The target was the transcriptional regulator HTH-type FeoC domain-containing protein from Prosthecochloris.

Target sequence: MSLVDLKDYLQKRKRVSIGDLSIHFRTSSTALEPMLEHWVRKGSVQKVAHEGCCQGTHVGCSCGGNHQEWYEWTGG

Starting nanobody (VHH), numbered sequentially rather than by an antibody scheme: QVKLQESGGGLVQPGESLTLSCAVSVRVSTFDLLGWYRQAPGKQREMVASIAGNGLEFYLDSVKGRFTVSRDNTKNTVKLQMNSLKPEDTAIYYCNARREVRGIKLAYWGQGTQVTVSS

Predicted structure:
Amino acid sequence: MSLVDLKDYLQKRKRVSIGDLSIHFRTSSTALEPMLEHWVRKGSVQKVAHEGCCQGTHVGCSCGGNHQEWYEWTGG
Amino acid sequence: QVKLQESGGGLVQPGESLTLSCAVSVRVSTFDLLGWYRQAPGKQREMVASIAGNGLEFYLDSVKGRFTVSRDNTKNTVKLQMNSLKPEDTAIYYCNARREVRGIKLAYWGQGTQVTVSS
């Protein structure tokens, strides 16, 4: 598997959560994040802020299992 | 305390091979990702090859087919076999290990070993 395989999947899906990536590639988020960071630095992918109760404010907010990072294809 | 020590770097001619080795002070099976990065003068550090806890291997496209990453759970080492070396492979190569402990993501780095491919 190459880093381009990850990029091609993101290009196909346009926007995907780290959880979906982990299931698809059968690999932990901790292992996938450095590979995603590679493409973020290249400008092909961006990390998308999760909308919801954790948006910009963390005091008194619980985002348990809903706090997932999303990655979006930017056409890079 | 986790320690990573690289070895095997050197000066070679184009087309030659090198094997880099990384000794890890703890069991390599405790990591989610083990691998190699490189940094050439004036460039950003980039991932070269990595192996995940499930054995899945990842390669930079420019090295795929030439480089092979492996780990040895018995010897607690991570290796990078580099074949068909090119001048553009010249860089300091760093061993890297990543894991999550109680929700905290941790990364460990070696001090690097120089690989020089002269034409």

All structures and effects on binding were predicted from computer models, not measured.

The first step was K105->R in CDR3 of the binder, where the lysine lay against target E33 and formed a salt bridge with it. The predicted outcome for binding was an improvement. The arginine kept that bridge, added another to target E69 and rested on target T30, although binder L56 lost contact with target M1. Its broad guanidinium group could engage two carboxylates, which may have helped in this sequence context. R105 entered the parent sequence, the best design so far and the basis for the next substitution.

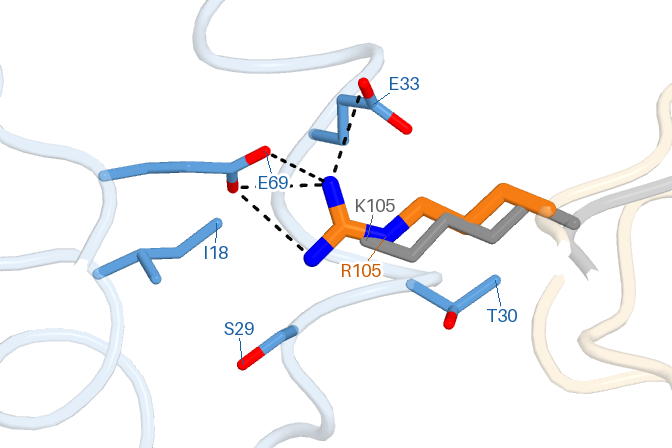
K105->R near target T30, E33 and E69, with the old side chain in gray, the new one in orange and target residues in blue. Each close-up shows one of several predicted models, with close polar atoms joined by dashes; some don't hold up in repeat predictions, and the text doesn't count them.

In CDR1, L33->M replaced a leucine that sat on the helical target residues A31, P34 and M35. The substitution pushed predicted binding sharply downward. Methionine retained A31 and P34 but missed M35. Binder Y59, K64 and E100 also lost contacts, while R98 gained a salt bridge to target E33. Hydrophobicity alone seemed insufficient, and the branched shape of leucine probably fitted this patch better.

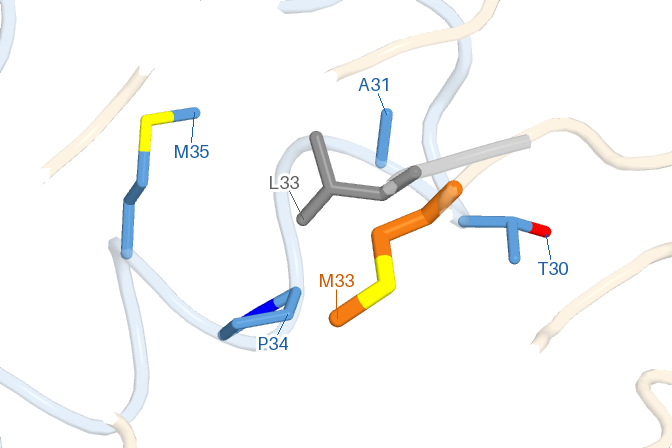
L33->M beside target A31, P34 and M35.

R105->Q removed the binder charge that paired with target E33 and E69. According to the model, this strongly disfavored complex formation. Glutamine still touched target T30 and hydrogen-bonded to E33, but both salt bridges disappeared, as did the contact of binder M47 with target L3. A neutral amide was apparently a poor replacement for a cation at this acidic site.

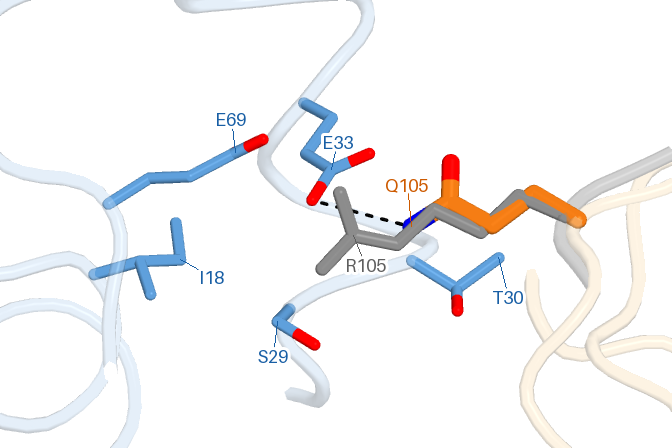
R105->Q with target T30, E33 and E69.

The next step, F58->L in CDR2, altered a ring that lay against target M1 and M35. The variant was predicted to be a far worse binder than the parent sequence. Leucine contacted target S2 and M35, and binder L56 regained M1, but binder L33 and M47 both lost M35, and M47 also lost target L3. The larger aromatic ring may have held this whole hydrophobic cluster together.

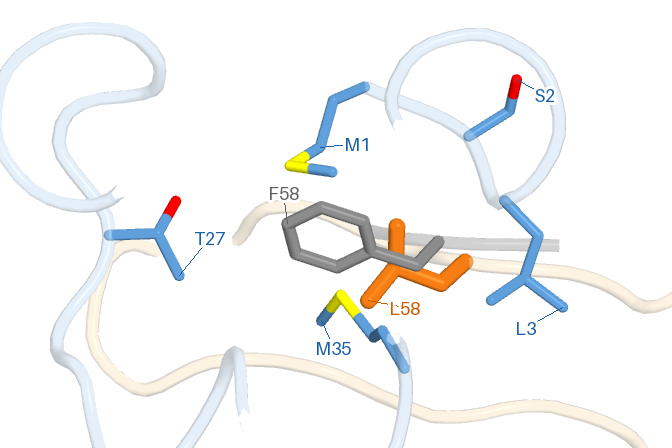
F58->L among target M1, S2, L3 and M35.

L33->R put a charged side chain where the binder's leucine met target A31, P34 and M35. In the predictions, it appeared to compromise binding severely. No reliable bound arrangement emerged, so new contacts could not be assigned. The cost of burying a charge against nonpolar residues was a plausible cause.

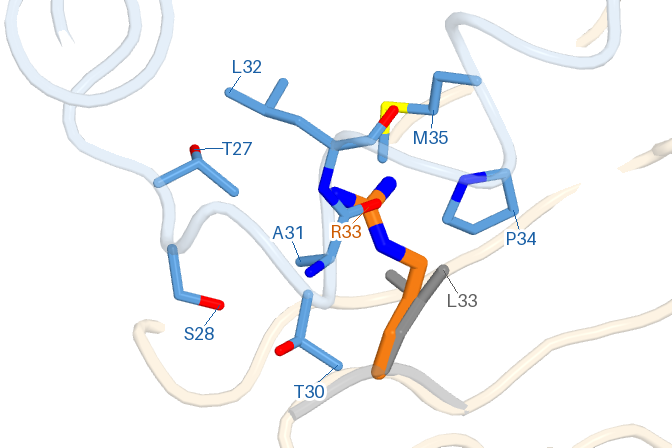
L33->R, superimposed on the parent's pose, near target A31, P34 and M35.

Y59->W was then made in CDR2, where the tyrosine formed backbone-to-backbone hydrogen bonds with target M1 and L3. The result was a gain in computed binding. Tryptophan preserved those bonds and added packing against target M1 and S2. Binder L56 and F58 reached target T27 and L32, respectively, and binder D61 bonded to the backbone of target V4, while binder M47 and K64 each lost a contact. The broad indole probably steadied the pairing with the target's N-terminus. W59 was carried forward with R105.

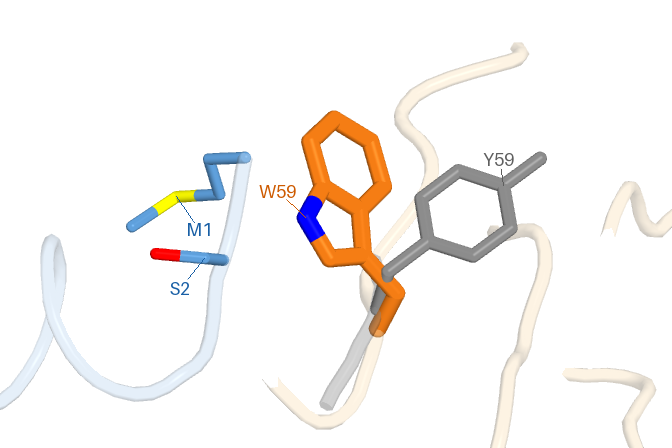
Y59->W alongside target M1 and S2.

R99->P changed a CDR3 residue that only grazed target T30. It drove modelled binding steeply down. Proline made the same marginal contact, so direct interactions did not explain the result. Its ring may have distorted the loop, a reading consistent with binder R105 now lying near the like charge of target K47.

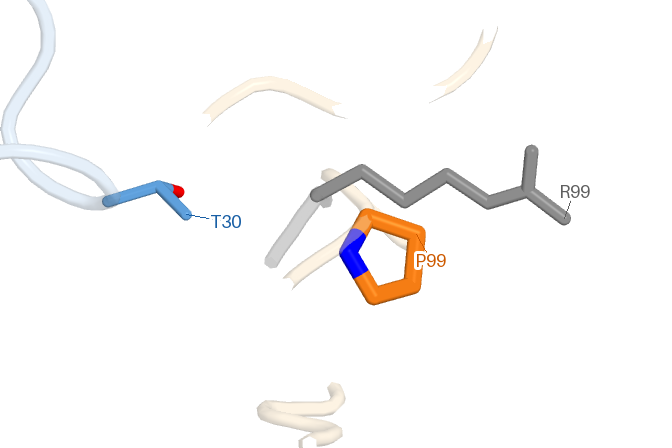
R99->P next to target T30.

In CDR2, N54->W replaced an asparagine that hydrogen-bonded to the backbone of target R26. The substitution was predicted to disfavor complex formation. Tryptophan found no stable partner, and the contacts of binder L33 with target P34 and of binder D61 with target V4 were lost. This target loop seemed to offer hydrogen bonds to a small polar group but no pocket for a large ring.

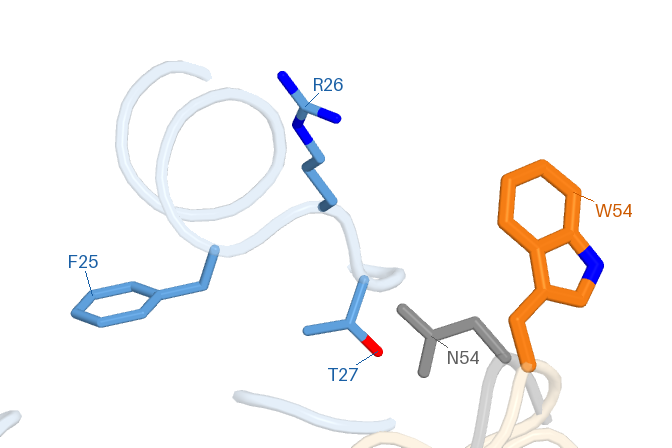
N54->W by target F25, R26 and T27.

S50->E, also in CDR2, exchanged a serine that lay just within reach of target M35. This variant was computed to bind far worse than the parent sequence. The model could not place it on the target with confidence. A longer, charged side chain was presumably hard to accommodate beside the hydrophobic contacts around M35.

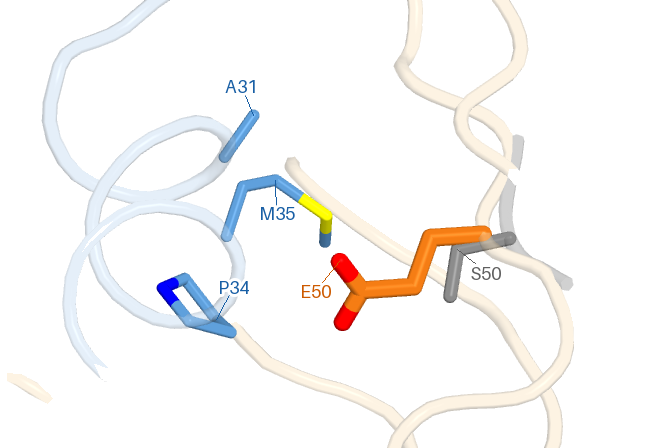
S50->E, overlaid on the parent's pose, with target A31, P34 and M35.

S50->F replaced the same serine, and its faint contact with target M35, with an aromatic residue. It appeared to weaken predicted binding greatly. The ring reached target P34, and new polar contacts formed elsewhere, but binder D32, L33 and F58 lost interactions with target S28, M35 and L32, respectively. The added bulk probably displaced its neighbors, at a cost that the new contacts did not repay.

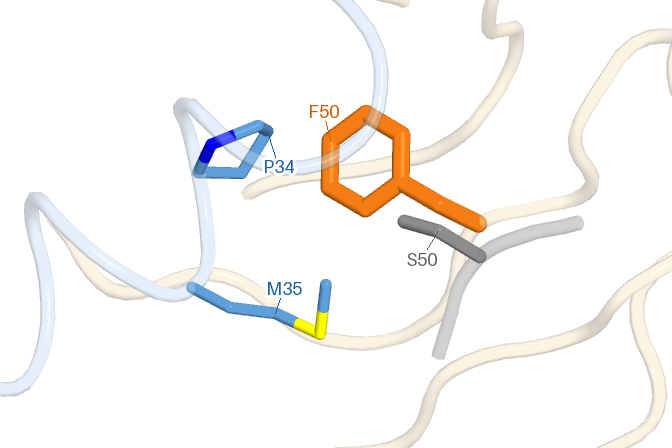
S50->F near target P34 and M35.

The following step introduced D32->T in CDR1, where the aspartate hydrogen-bonded to target S28 and leaned on T30. The modelled outcome was a decline in binding. Threonine kept the T30 contact without the hydrogen bond, and binder F58 parted from target L32. A carboxylate was likely a better partner for the serine hydroxyl than a short, branched alcohol.

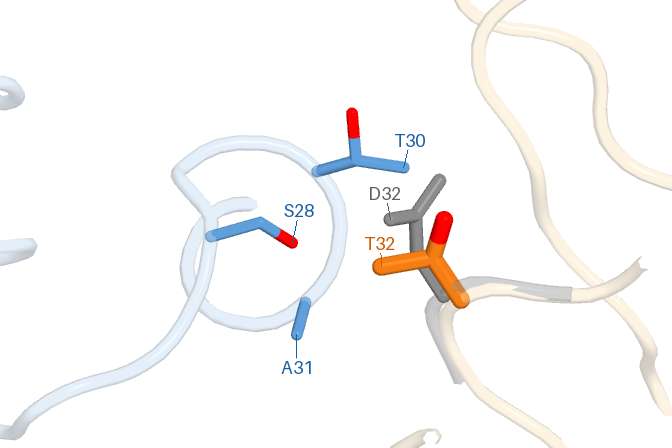
D32->T beside target S28, T30 and A31.

W59->I removed the indole that covered target M1 and S2, at the position whose backbone paired with target M1 and L3. This sent predicted binding far lower. Isoleucine merely brushed those three residues, the backbone bonds were gone, and the packing of binder M47, L56 and F58 shifted. Although main-chain atoms made these bonds, they seemed to depend on an aromatic side chain to keep the two chains aligned.

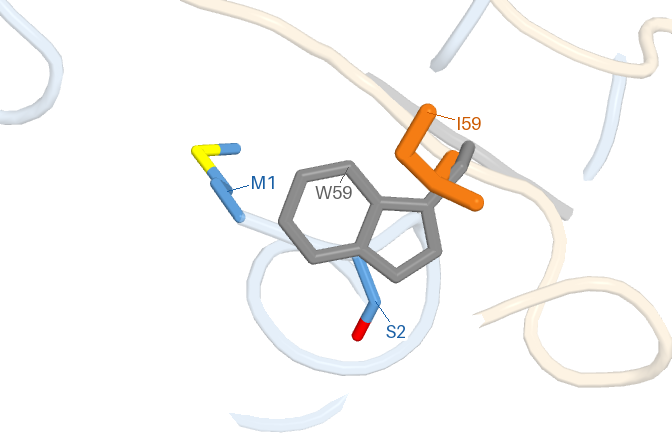
W59->I with target M1 and S2.

R105->K restored the original lysine in place of the arginine that touched target T30 and bridged E33 and E69. In the model, it left complex formation essentially unaffected. Lysine engaged only E33, and binder L56 lost target T27. The contacts did not explain why arginine's earlier advantage was absent with W59 present, but a positive charge facing E33 appeared to matter more than the second bridge. The parent sequence kept R105.

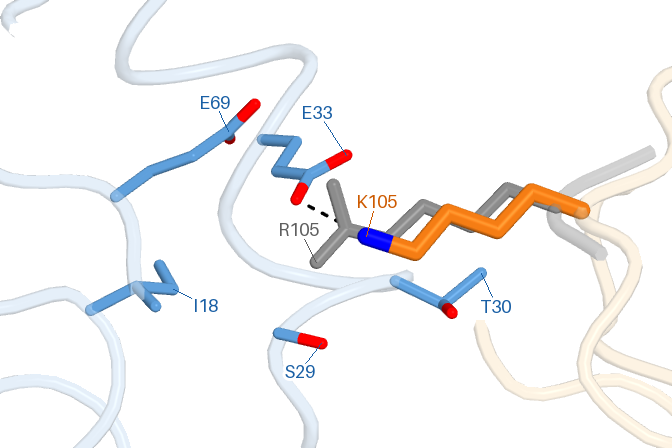
R105->K near target T30, E33 and E69.

N54->S shortened the binder side chain that bonded to the backbone of target R26. The variant was a better predicted binder than the parent sequence. Serine instead hydrogen-bonded to target T27 and nestled against it, while binder L56 recovered its contact with target M1. The smaller polar residue may have let CDR2 settle closer to the target loop. S54 joined W59 and R105 in the parent sequence.

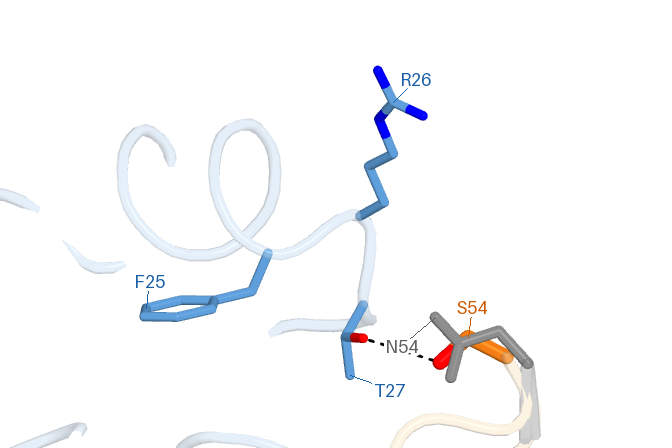
N54->S alongside target F25, R26 and T27.

W59->Y returned tyrosine to the position where tryptophan lay over target M1 and S2 and made backbone bonds with M1 and L3. The reversion appeared to impair computed binding. Only the bond to L3 survived at this position, and binder S54 lost its packing on target T27, as D61 did its bond to target V4. The smaller ring seemed to support only part of the pairing, in agreement with the earlier gain from tryptophan.

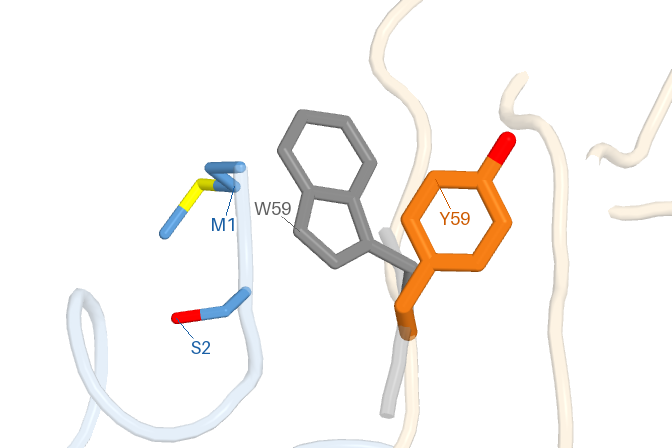
W59->Y next to target M1 and S2.

D32->E lengthened the acidic binder residue that bonded to target S28 and touched T30. The outcome was no appreciable change in predicted binding. Glutamate kept both interactions and added a hydrogen bond to T30. Taken with the threonine result, this suggested that a carboxylate reaching S28 was the useful feature, with the extra bond perhaps offset by greater flexibility. D32 was retained.

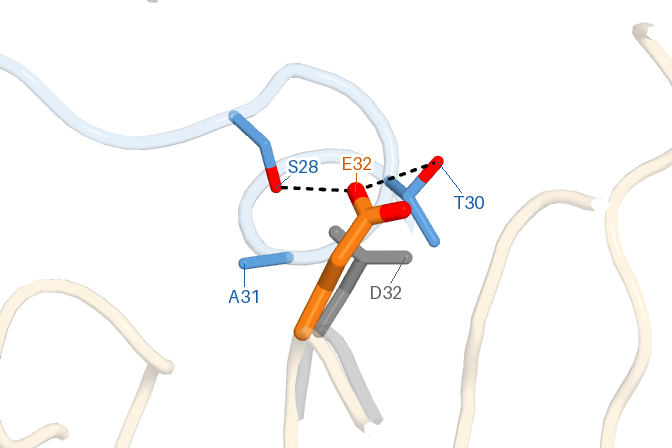
D32->E with target S28, T30 and A31.

S50->V placed a small, branched hydrophobic residue where serine skimmed target M35. It moved modelled binding downward. Valine scarcely contacted M35 either, although binder D32, L56 and E100 gained packing on target A31, F25 and T30, respectively. These gains did not account for the decline, but all three replacements of S50 were larger than serine, so space may have been limiting.

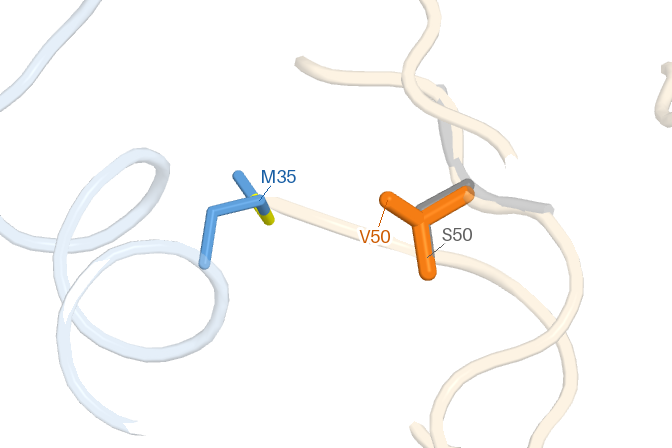
S50->V beside target M35.

W59->L substituted an aliphatic side chain for the tryptophan that engaged target M1, S2 and L3. This was expected to disfavor complex formation strongly. Leucine made only glancing contact and lacked the backbone bonds, and neighboring binder E57 lost its own backbone bond to M1. Binder M47 shifted from target L3 to P34, and S54 no longer lay against target T27. As leucine and isoleucine fared alike, the position probably needed a flat aromatic surface.

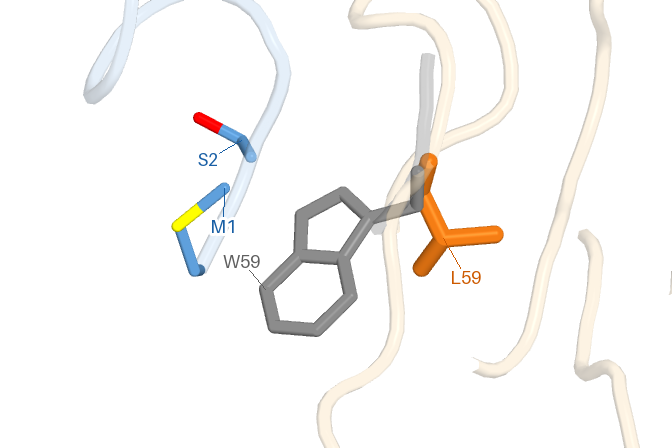
W59->L near target M1 and S2.

L33->Y introduced a phenol ring where the binder's leucine rested on target A31, P34 and M35. The variant was modelled as a worse binder than the parent sequence. Like methionine, tyrosine kept A31 and P34 but not M35. Binder D32 and E100 lost their hydrogen bonds to target S28 and T30, while binder Q44 and R98 gained contacts with target R41 and E37. The ring may have tilted the binder away from its earlier fit.

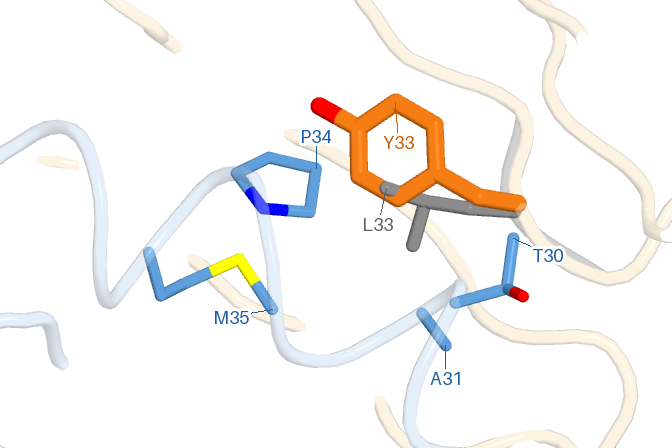
L33->Y among target T30, A31, P34 and M35.

The best design overall therefore carried N54->S, Y59->W and K105->R. It was predicted to bind far better than the starting nanobody, and its interface was modelled with confidence.

Final sequence: QVKLQESGGGLVQPGESLTLSCAVSVRVSTFDLLGWYRQAPGKQREMVASIAGSGLEFWLDSVKGRFTVSRDNTKNTVKLQMNSLKPEDTAIYYCNARREVRGIRLAYWGQGTQVTVSS

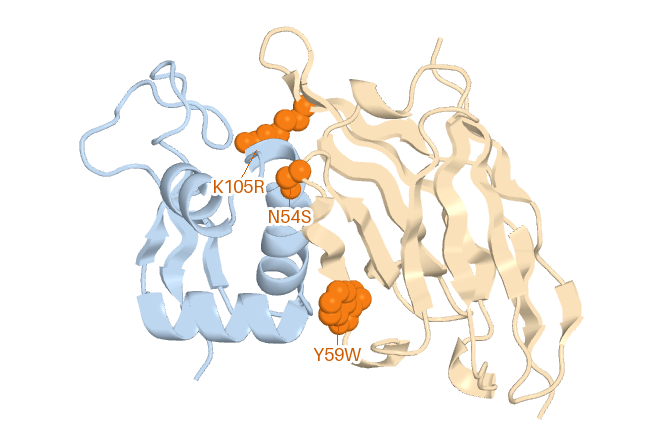
The final complex, with the target in pale blue, the binder in pale orange and the side chains that differ from the start as orange spheres.

Taken together, the predictions favored a binder that covered the hydrophobic surface around target M35 with L33, M47 and F58, and paired its backbone with the target's N-terminus through E57 and W59, supported by D61. Leucine suited binder position 33 best and phenylalanine was preferred at 58, while 59 called for an aromatic residue, with tryptophan ahead of tyrosine. Around this core, the models favored a small polar residue at 54 for target T27, either carboxylate at 32 for target S28, and a cation at 105 for target E33, with arginine also reaching E69. They argued against charge or added bulk at binder positions 33 and 50, methionine at 33, a large ring at 54, aliphatic residues at 58 and 59, proline at 99, and neutral replacements at 32 and 105. New contacts elsewhere did not rescue predicted binding when the packing on target M35 or the N-terminal backbone pairing was disturbed.